Designing an antibody Fv against a CC2985 family antidote protein

This site poses two chemical problems side by side. One part is a short strand, whose backbone amides and carbonyls call for hydrogen-bond partners. The other is a helical surface of alanines and larger aliphatic residues, which offers little polar chemistry and has to be matched by shape. The target is a putative addiction module antidote protein of the CC2985 family from Alphaproteobacteria, possibly just one domain of it.

Target sequence: MPSKSSLNVSLTPELAAFIAAKLATGRYRSASEVVRAALRLLDKQDRRQERLGDTPAPDGSHAG

Starting Fv: VH: EVQLVQSGAEVKKPGASVKVSCKASGYTFTEYYDSWVRQAPGQRLEWMGYIDPSGVEKKYNEKFTGRVTITRDTSASTAYMELSSLRSEDTAVYYCARVGFGIDGDELTFREYWGQGTLVTVSS VL: DIQMTQSPSSLSASVGDRVTITCRASQDEFYFVNWYQQKPGKAPKLLLYYTRNLQSGVPSRFSGSGSGTDYTLTISSLQPEDFATYFCQQVSPRGYTFGGGTKVEIK

Here is the predicted structure of the unmutated complex.
């Protein structure tokens, strides 16, 4: 059986205000779209951290 | 339906303390801030402080720091506000409010429920 | 400490009038503004949250706008049930502050 379609999330007032501001710009059509964008950024950050963690750094390994 | 019921009116002398209770019914396990606000006769609403959903983070209006304590008894679904070292200018109606910030489906939500108010009178 | 200054402190208007109430913050280091209606002997009633979002059950004649330090509550066509006192509230990391209120009287 498919699971329920929606997720309820509790926020801090700071994060609620952040999402409200994003909606007010008109760039996002829903709170779900803001969350999706944020999760996509988190995924990119995690992939970047994984690549940095895989780089051995015996000395001056500051390769960009 | 969420309903907040506060304890009854109190008459106190200067220097005493008062503890007002706020019992919630009809709500689910949604996380809430428990906030307290007072209103002296003819005056504006004045925020006193809150306790966060976890019960760990508390913030108080600086004007009341040292005199106000907000606590929660989750087993009784009840929040409390205690104000110590009472003065005549503390005469006011004291309100509890529960506030939830969240997302429900696609919608950013703000849920707020108020108690009926508790009159505290401080007189010699 | 963020102070909220409302104007006017009171006003008289006729049914059908457009009413505008303003609220000015002393600083802009806050998240958003809410608007409340309060009638004598009653707890405040939320009208608008996150500056411009209409609370469920509140008539569409109420609207909110603003940014920075200047915020406005508008009643597009005043009704007899709208005479009350109206408050703004700021929400910030340091807590909340309410405006002094605007009493709206029906002529």
């Amino acid at each position: 059986m498919p699971s329920k379609s929606s997720l309820n999330v509790s926020l801090t007032p700071e994060l609620a205000a952040f999402i409200a501001a994003k909606l007010a710009t008109g760039r996002y059509r829903s709170a779900s779209e803001v969350v999706r964008a944020a999760l996509r950024l988190l995924d990119k950050q995690d992939r970047r951290q994984e690549r940095l963690g895989d780089t051995p750094a015996p000395d001056g390994s500051h390769a960009g | 339906e969420v309903q907040l019921v506060q304890s009854g009116a109190e008459v106190k002398k200067p220097g005493a303390s008062v503890k007002v209770s706020c019992k919630a019914s009809g709500y689910t396990f949604t996380e809430y801030y428990d906030s307290w606000v007072r209103q002296a006769p003819g005056q504006r609403l004045e925020w006193m402080g809150y306790i966060d959903p976890s019960g760990v983070e508390k913030k108080y209006n600086e004007k009341f720091t040292g005199r106000v304590t907000i606590t929660r008894d989750t087993s009784a679904s009840t929040a409390y506000m205690e104000l110590s070292s009472l003065r005549s200018e503390d005469t006011a109606v004291y309100y509890c409010a529960r506030v939830g910030f969240g997302i429900d489906g696609d919608e950013l939500t703000f849920r707020e429920y108020w108690g009926q108010g508790t009159l505290v009178t401080v007189s010699s | 400490d963020i102070q909220m200054t409302q104007s006017p402190s009171s006003l008289s208007a006729s049914v059908g009038d457009r009413v505008t109430i303003t609220c000015r913050a002393s600083q802009d280091e806050f998240y958003f503004v809410n608007w409340y209606q309060q009638k004598p002997g009653k707890a405040p009633k939320l009208l608008l949250y996150y500056t411009r979002n209409l609370q469920s059950g509140v008539p569409s004649r109420f609207s909110g706008s603003g940014s920075g330090t200047d915020y406005t509550l508008t009643i597009s066509s005043l009704q007899p049930e709208d005479f009350a006192t109206y408050f703004c509230q700021q929400v910030s990391p340091r807590g909340y502050t309410f405006g002094g209120g605007t009493k709206v009287e029906i002529k």

All structures and binding effects here come from computation, and none has been measured. H: and L: mark the binder's heavy and light chains, while residues without a prefix belong to the target. Numbering is sequential along each chain, not by an antibody scheme.

In the starting model, CDR-H3 follows the target strand, with H:F101 and H:I103 forming backbone hydrogen bonds to L11 and V9. Further along the loop, H:D106 holds A31 and S32, and H:L108 lies against the helix running through A16 to L23. Light-chain aromatics cover more of that helix.

Trial 1. H:I103L with H:L108F is expected to reduce affinity sharply compared with the starting design. Both CDR-H3 residues fill hydrophobic space: H:I103 meets L11, I19 and A31, and H:L108 meets A16, I19, A20 and L23. The variant has no reliable pose, so its contacts are unknown. Since both replacements are nonpolar, the shifted branch point or the bulkier ring may be a poor fit.

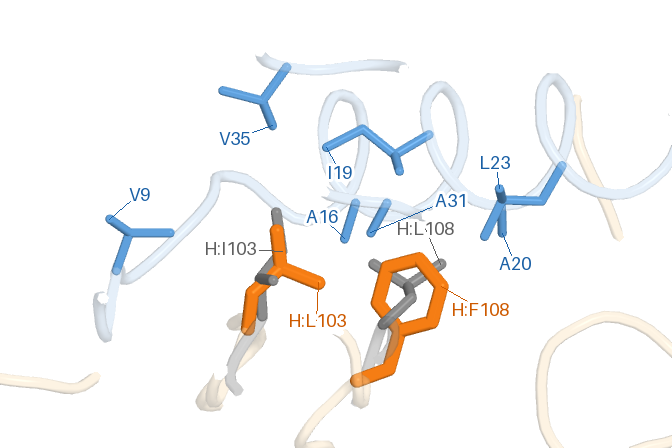
H:I103L and H:L108F near target V9, I19, L23 and A31, with old side chains gray, new ones orange and target residues blue. Only one of the repeated predictions is pictured each time, with dashes for its possible hydrogen bonds; the description keeps to bonds found in a majority of the models.

Trial 2. H:Y33F with L:Y31R is predicted to diminish binding. In CDR-H1, the phenylalanine keeps the tyrosine's contact with P13 and adds T12. In CDR-L1, L:Y31 covers P13, E14 and A17, whereas arginine only grazes A17 and A21 and forms no salt bridge with E14. Nearby contacts shift too, with L:F32 reaching A20 and H:L108 losing A16. Losing the flat ring over the helix is a plausible cost.

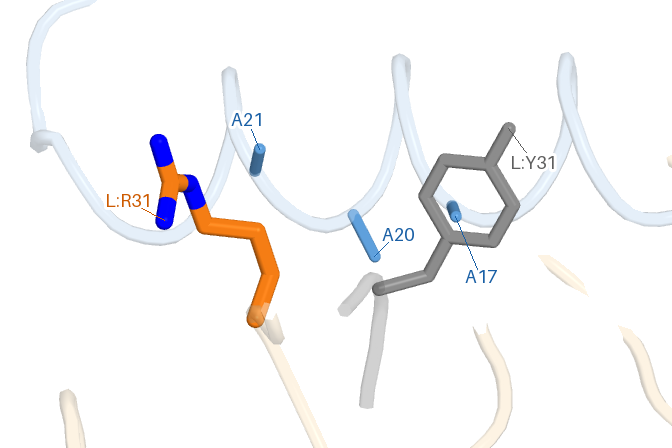
L:Y31R near target A17, A20 and A21, with the old binder laid onto the new pose.

Trial 3. H:G102K with L:Y31I is expected to give a much weaker binder. H:G102 skims V9, S10 and L11, between the residues that pair with the strand. Lysine adds bulk and charge there, while isoleucine removes the ring covering P13, E14 and A17. The model cannot place this variant with confidence, and either edit could be responsible.

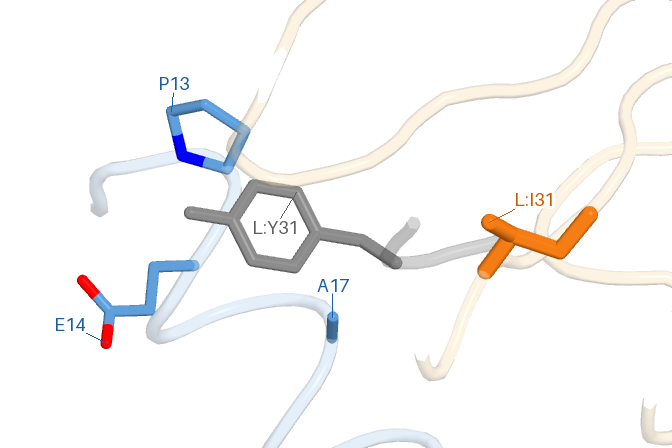
L:Y31I near target P13, E14 and A17, with the variant laid onto the earlier design's pose.

Trial 4. The pair H:I103F and L:F32L is expected to reduce affinity. It puts a ring into the space bounded by L11, I19 and A31, and takes one away from A17, where L:F32 of CDR-L1 rests. No dependable pose emerges, so crowding at the first position and thinner coverage at the second are only possibilities.

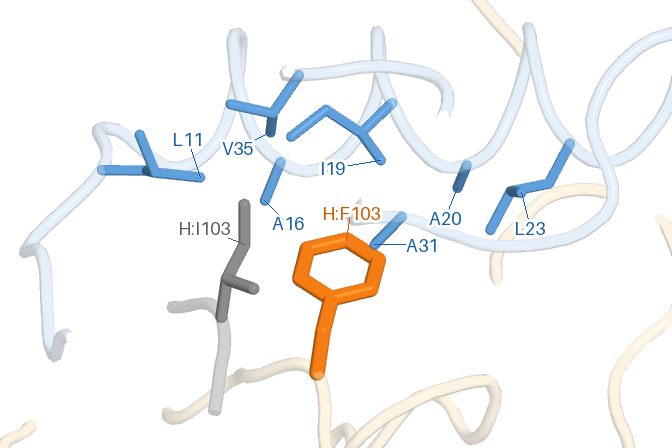
H:I103F among target L11, I19, A31 and V35.

Trial 5. H:D104T with H:L108R is predicted to diminish binding greatly. H:D104 only brushes N8, but H:L108 sits on a wholly nonpolar patch from A16 to L23. An arginine there would have to shed water without a charged partner in the patch. That makes it the likelier problem, although the pose is too uncertain to check.

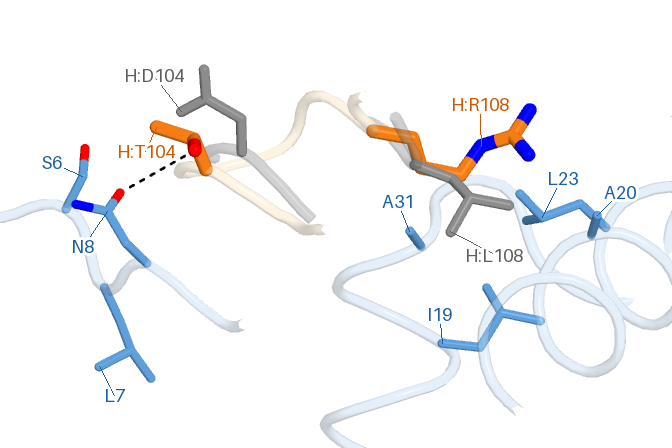
H:L108R and H:D104T near target N8, I19, A20 and L23.

Trial 6. With H:I103Y and L:F32L, the design is expected to be a far weaker binder, and its placement is unresolved. The light-chain edit is the same as in trial 4, so the steeper predicted drop points to tyrosine versus phenylalanine. The added hydroxyl probably suits the nonpolar surroundings of L11, I19 and A31 poorly.

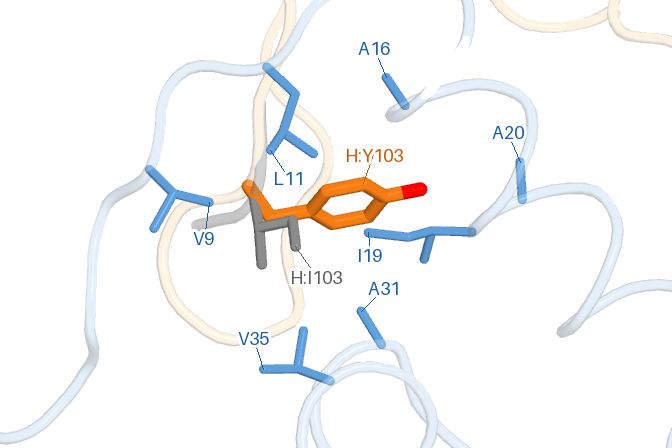
H:I103Y among target V9, L11, I19 and A31.

Trial 7. Combining H:G102P and H:G105Q is expected to reduce affinity severely. H:G102 runs beside the target strand, and H:G105 hydrogen-bonds to S32 through its backbone. Proline removes a backbone NH and restricts the chain, while glutamine disfavors some turns open to glycine. A distorted CDR-H3 would account for the result, but there is no trustworthy pose to confirm it.

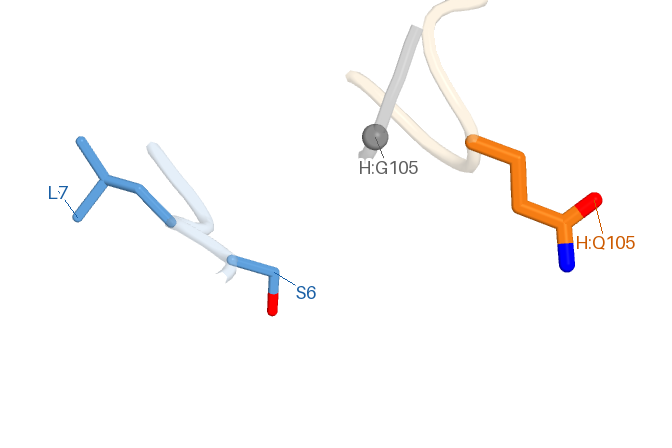
H:G105Q beside target S6 and L7.

Trial 8. H:I103W with H:E107F is predicted to diminish binding by a wide margin. Tryptophan is much larger than the isoleucine nestled against L11, I19 and A31, and phenylalanine replaces a CDR-H3 glutamate that has only a glancing contact with A31. The new contacts cannot be determined, though overfilling this region is a reasonable guess.

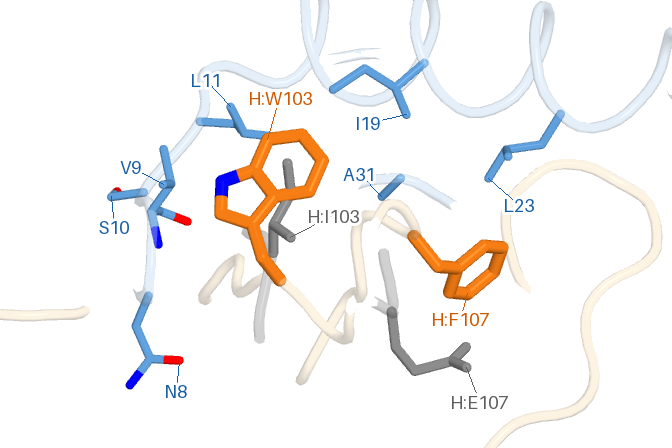
H:I103W and H:E107F near target V9, L11, I19 and A31, with the variant laid onto the earlier design's pose.

Trial 9. A much weaker binder is expected from H:L108I with L:Y31L. Isoleucine keeps leucine's volume but branches closer to the backbone, which could spoil the fit against A16, I19, A20 and L23. On the light chain, leucine replaces the flat ring over P13, E14 and A17. With no credible pose, the costs cannot be assigned, but staying hydrophobic appears insufficient.

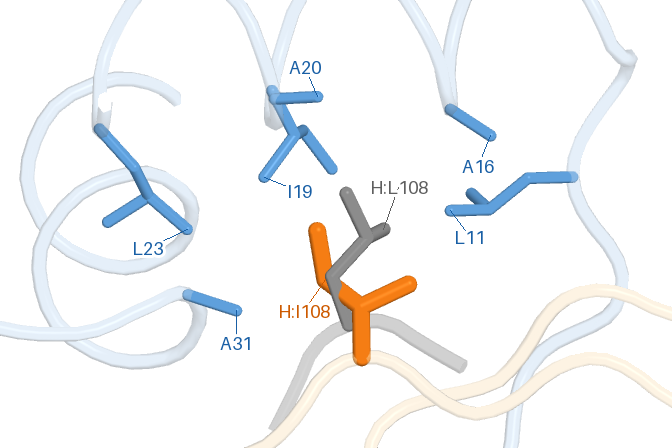
H:L108I near target A16, I19, A20 and L23.

Trial 10. H:G102K with L:Y31F is expected to reduce affinity. The lysine reaches N8, where glycine only skimmed the neighboring strand residues. The phenylalanine keeps E14 and A17 but loses P13. Trial 3 has the same lysine and fares worse, which suggests that a ring serves better than isoleucine at L:31.

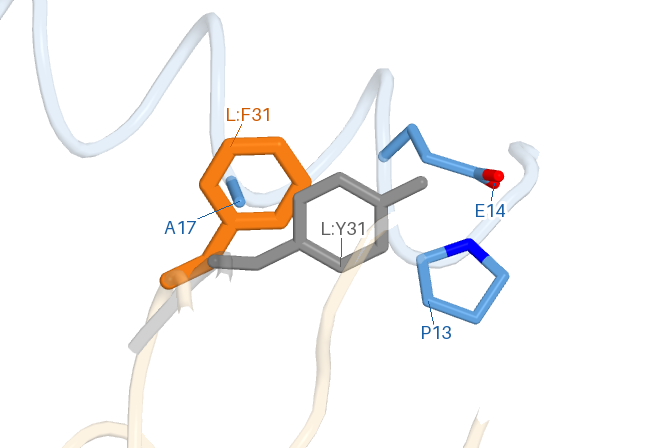
L:Y31F beside target P13, E14 and A17.

Trial 11. H:I103V with H:G105N is predicted to diminish binding. Valine preserves the backbone bond to V9 and the contact with A31, but no longer reaches L11 or I19. Asparagine loses glycine's bond to S32 and lies only loosely near S6, L7 and S32. Strand pairing survives, so the cost probably lies in the underfilled hydrophobic space, the lost bond or both.

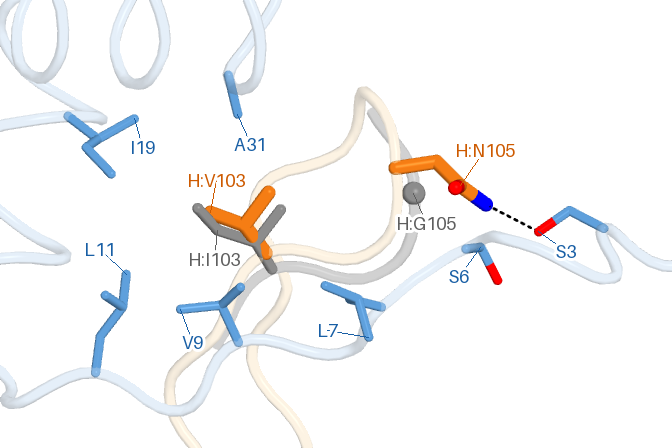
H:I103V and H:G105N near target L7, V9, L11, I19 and A31.

Trial 12. H:F101M with L:Y96F is expected to enhance affinity, and this variant replaces the start as the best design so far. Methionine retains the backbone bond to L11 and the contacts with P13 and A16, while giving up phenylalanine's packing against L11 and T12. Neither residue at L:96, in CDR-L3, makes steady contact with the target. The contacts do not explain the gain, and both edits carry forward.

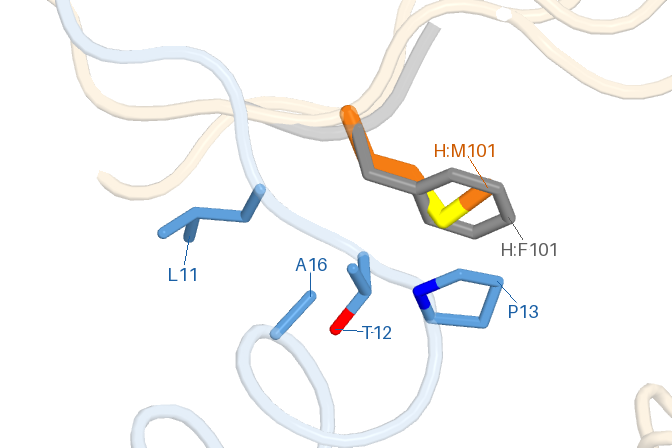
H:F101M beside target L11, T12, P13 and A16.

Trial 13. H:M101F with H:D104I is predicted to leave binding about unchanged, so neither is adopted here. The restored phenylalanine keeps the backbone bond to L11 and the P13 contact, trading A16 for packing against L11. Isoleucine sits more closely against N8 than aspartate does, while H:D106 loses touch with S30. The edits may each be neutral, or they may cancel.

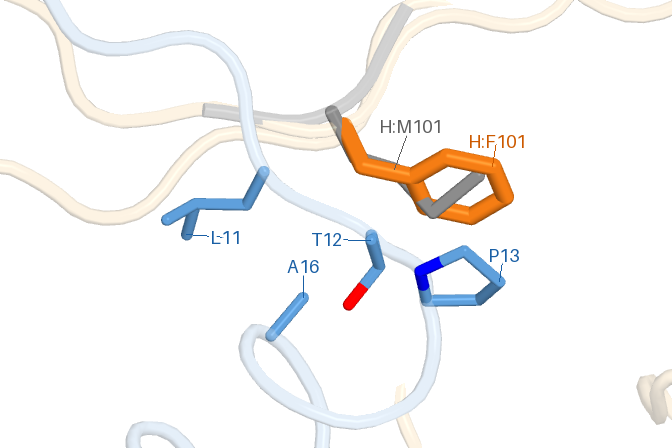
H:M101F beside target L11, T12, P13 and A16.

Trial 14. H:M101E with L:R52I is expected to make a far weaker binder. Glutamate brings a charge to where methionine meets the nonpolar P13 and A16, whereas L:R52 of CDR-L2 has only a faint contact with A24. The cost of burying a carboxylate seems the likelier cause, though the pose is unreliable and the edits are not separated.

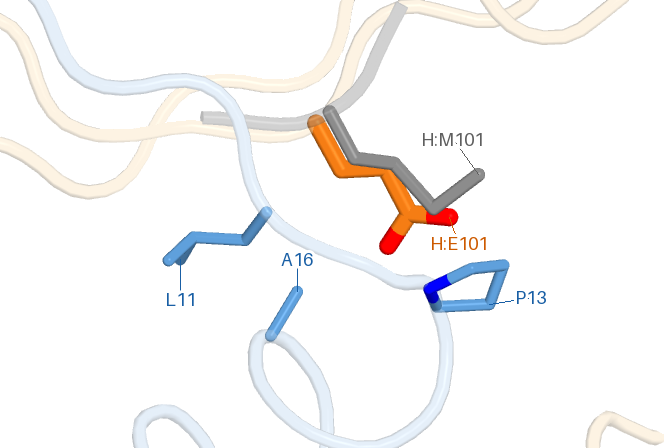
H:M101E near target L11, P13 and A16.

Trial 15. H:D104I with L:P93S is predicted to boost binding, and both join the best design so far. Isoleucine again turns a slight touch on N8 into closer packing. H:D106 shifts its packing from S30 to S32, and H:G105 loses its bond to S32. Neither proline nor serine at L:93 steadily contacts the target, so any effect of that CDR-L3 edit is presumably indirect. Because trial 13 also contains H:D104I and shows no net gain, the isoleucine cannot simply take the credit.

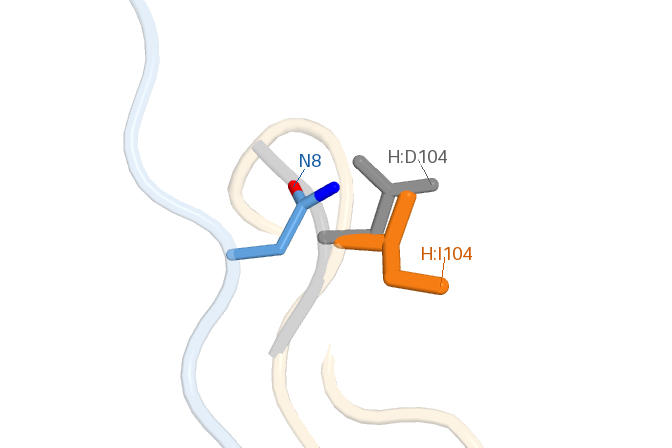
H:D104I beside target N8.

Trial 16. H:G100R with L:F30P is expected to enhance affinity, and both are kept. Glycine has no steady target contact, but arginine hydrogen-bonds to N8 and the V9 backbone and lies against S10. A long side chain tipped with hydrogen-bond donors suits this polar strand. H:G105 also pairs with the L7 backbone and regains its S32 bond, while H:D106 packing returns from S32 to S30. The new bonds offer a likely explanation, although L:P30, which like the phenylalanine makes no steady contact, may help shape CDR-L1.

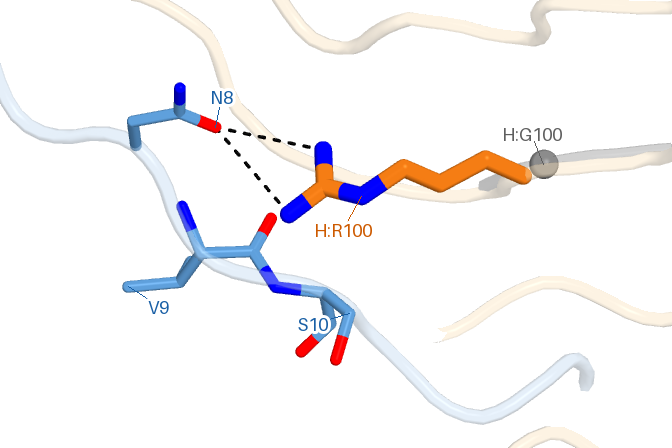
H:G100R beside target N8, V9 and S10.

Trial 17. H:I103M with H:D106Y is predicted to diminish binding heavily. Both keep their backbone bonds, to V9 and A31 respectively. However, methionine touches A31 and V35 and abandons isoleucine's packing against V9, L11 and I19. Tyrosine rests against S32 but loses aspartate's hydrogen bond to it, along with the S30 contact. H:G105 also loses its S32 bond and H:L108 loses L23. Added contacts from H:I104 to N8 and L:R52 to A24 apparently cannot compensate.

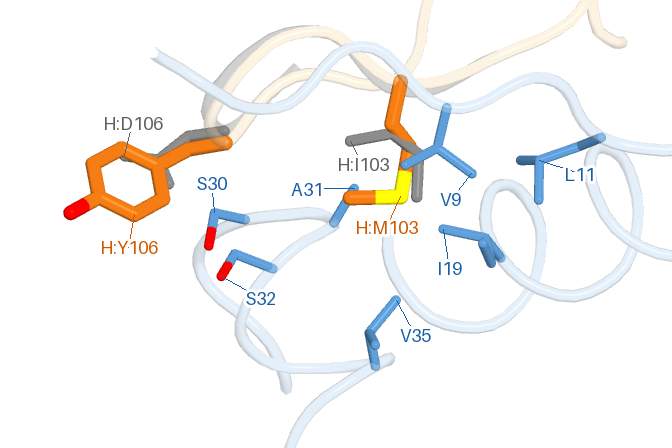
H:I103M and H:D106Y near target L11, I19, S30, A31, S32 and V35.

The best design overall is the one from trial 16, carrying H:G100R, H:F101M, H:D104I, L:F30P, L:P93S and L:Y96F. It is expected to be a much stronger binder than the start, though its modelled interface is only moderately confident.

Final Fv: VH: EVQLVQSGAEVKKPGASVKVSCKASGYTFTEYYDSWVRQAPGQRLEWMGYIDPSGVEKKYNEKFTGRVTITRDTSASTAYMELSSLRSEDTAVYYCARVRMGIIGDELTFREYWGQGTLVTVSS VL: DIQMTQSPSSLSASVGDRVTITCRASQDEPYFVNWYQQKPGKAPKLLLYYTRNLQSGVPSRFSGSGSGTDYTLTISSLQPEDFATYFCQQVSSRGFTFGGGTKVEIK

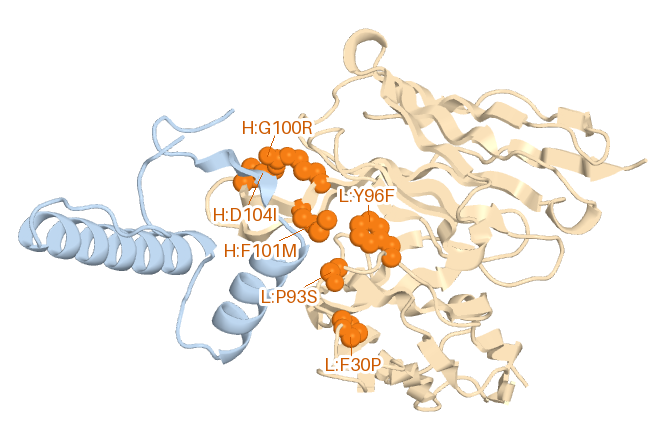
The final complex, with the target pale blue, the binder pale orange and side chains that differ from the start shown as orange spheres.

The predictions favor a CDR-H3 that pairs with the target strand through its backbone, with H:101 bonding to L11, H:103 to V9 and H:105 to L7. Arginine at H:100 adds bonds to N8 and V9, and H:E31 bonds to S10. Aspartate at H:106 holds A31 and S32, and glycines at H:102 and H:105 probably allow the loop to take its shape.

On the helical surface, the predictions favor closely fitted nonpolar side chains: isoleucine at H:103 against L11, I19 and A31, leucine at H:108 from A16 to L23, and methionine or phenylalanine at H:101 against P13. The rings of H:Y33, L:Y31, L:F32 and L:Y50 cover the helix from P13 to A20.

Avoid charges at H:101 and H:108, changes of size or branching at H:103 and H:108, and replacement of H:D106, L:Y31 or the glycines at H:102 and H:105. Every trial changes two residues, so these cautions are inferences from pairs, and the predicted benefit of any single edit remains uncertain.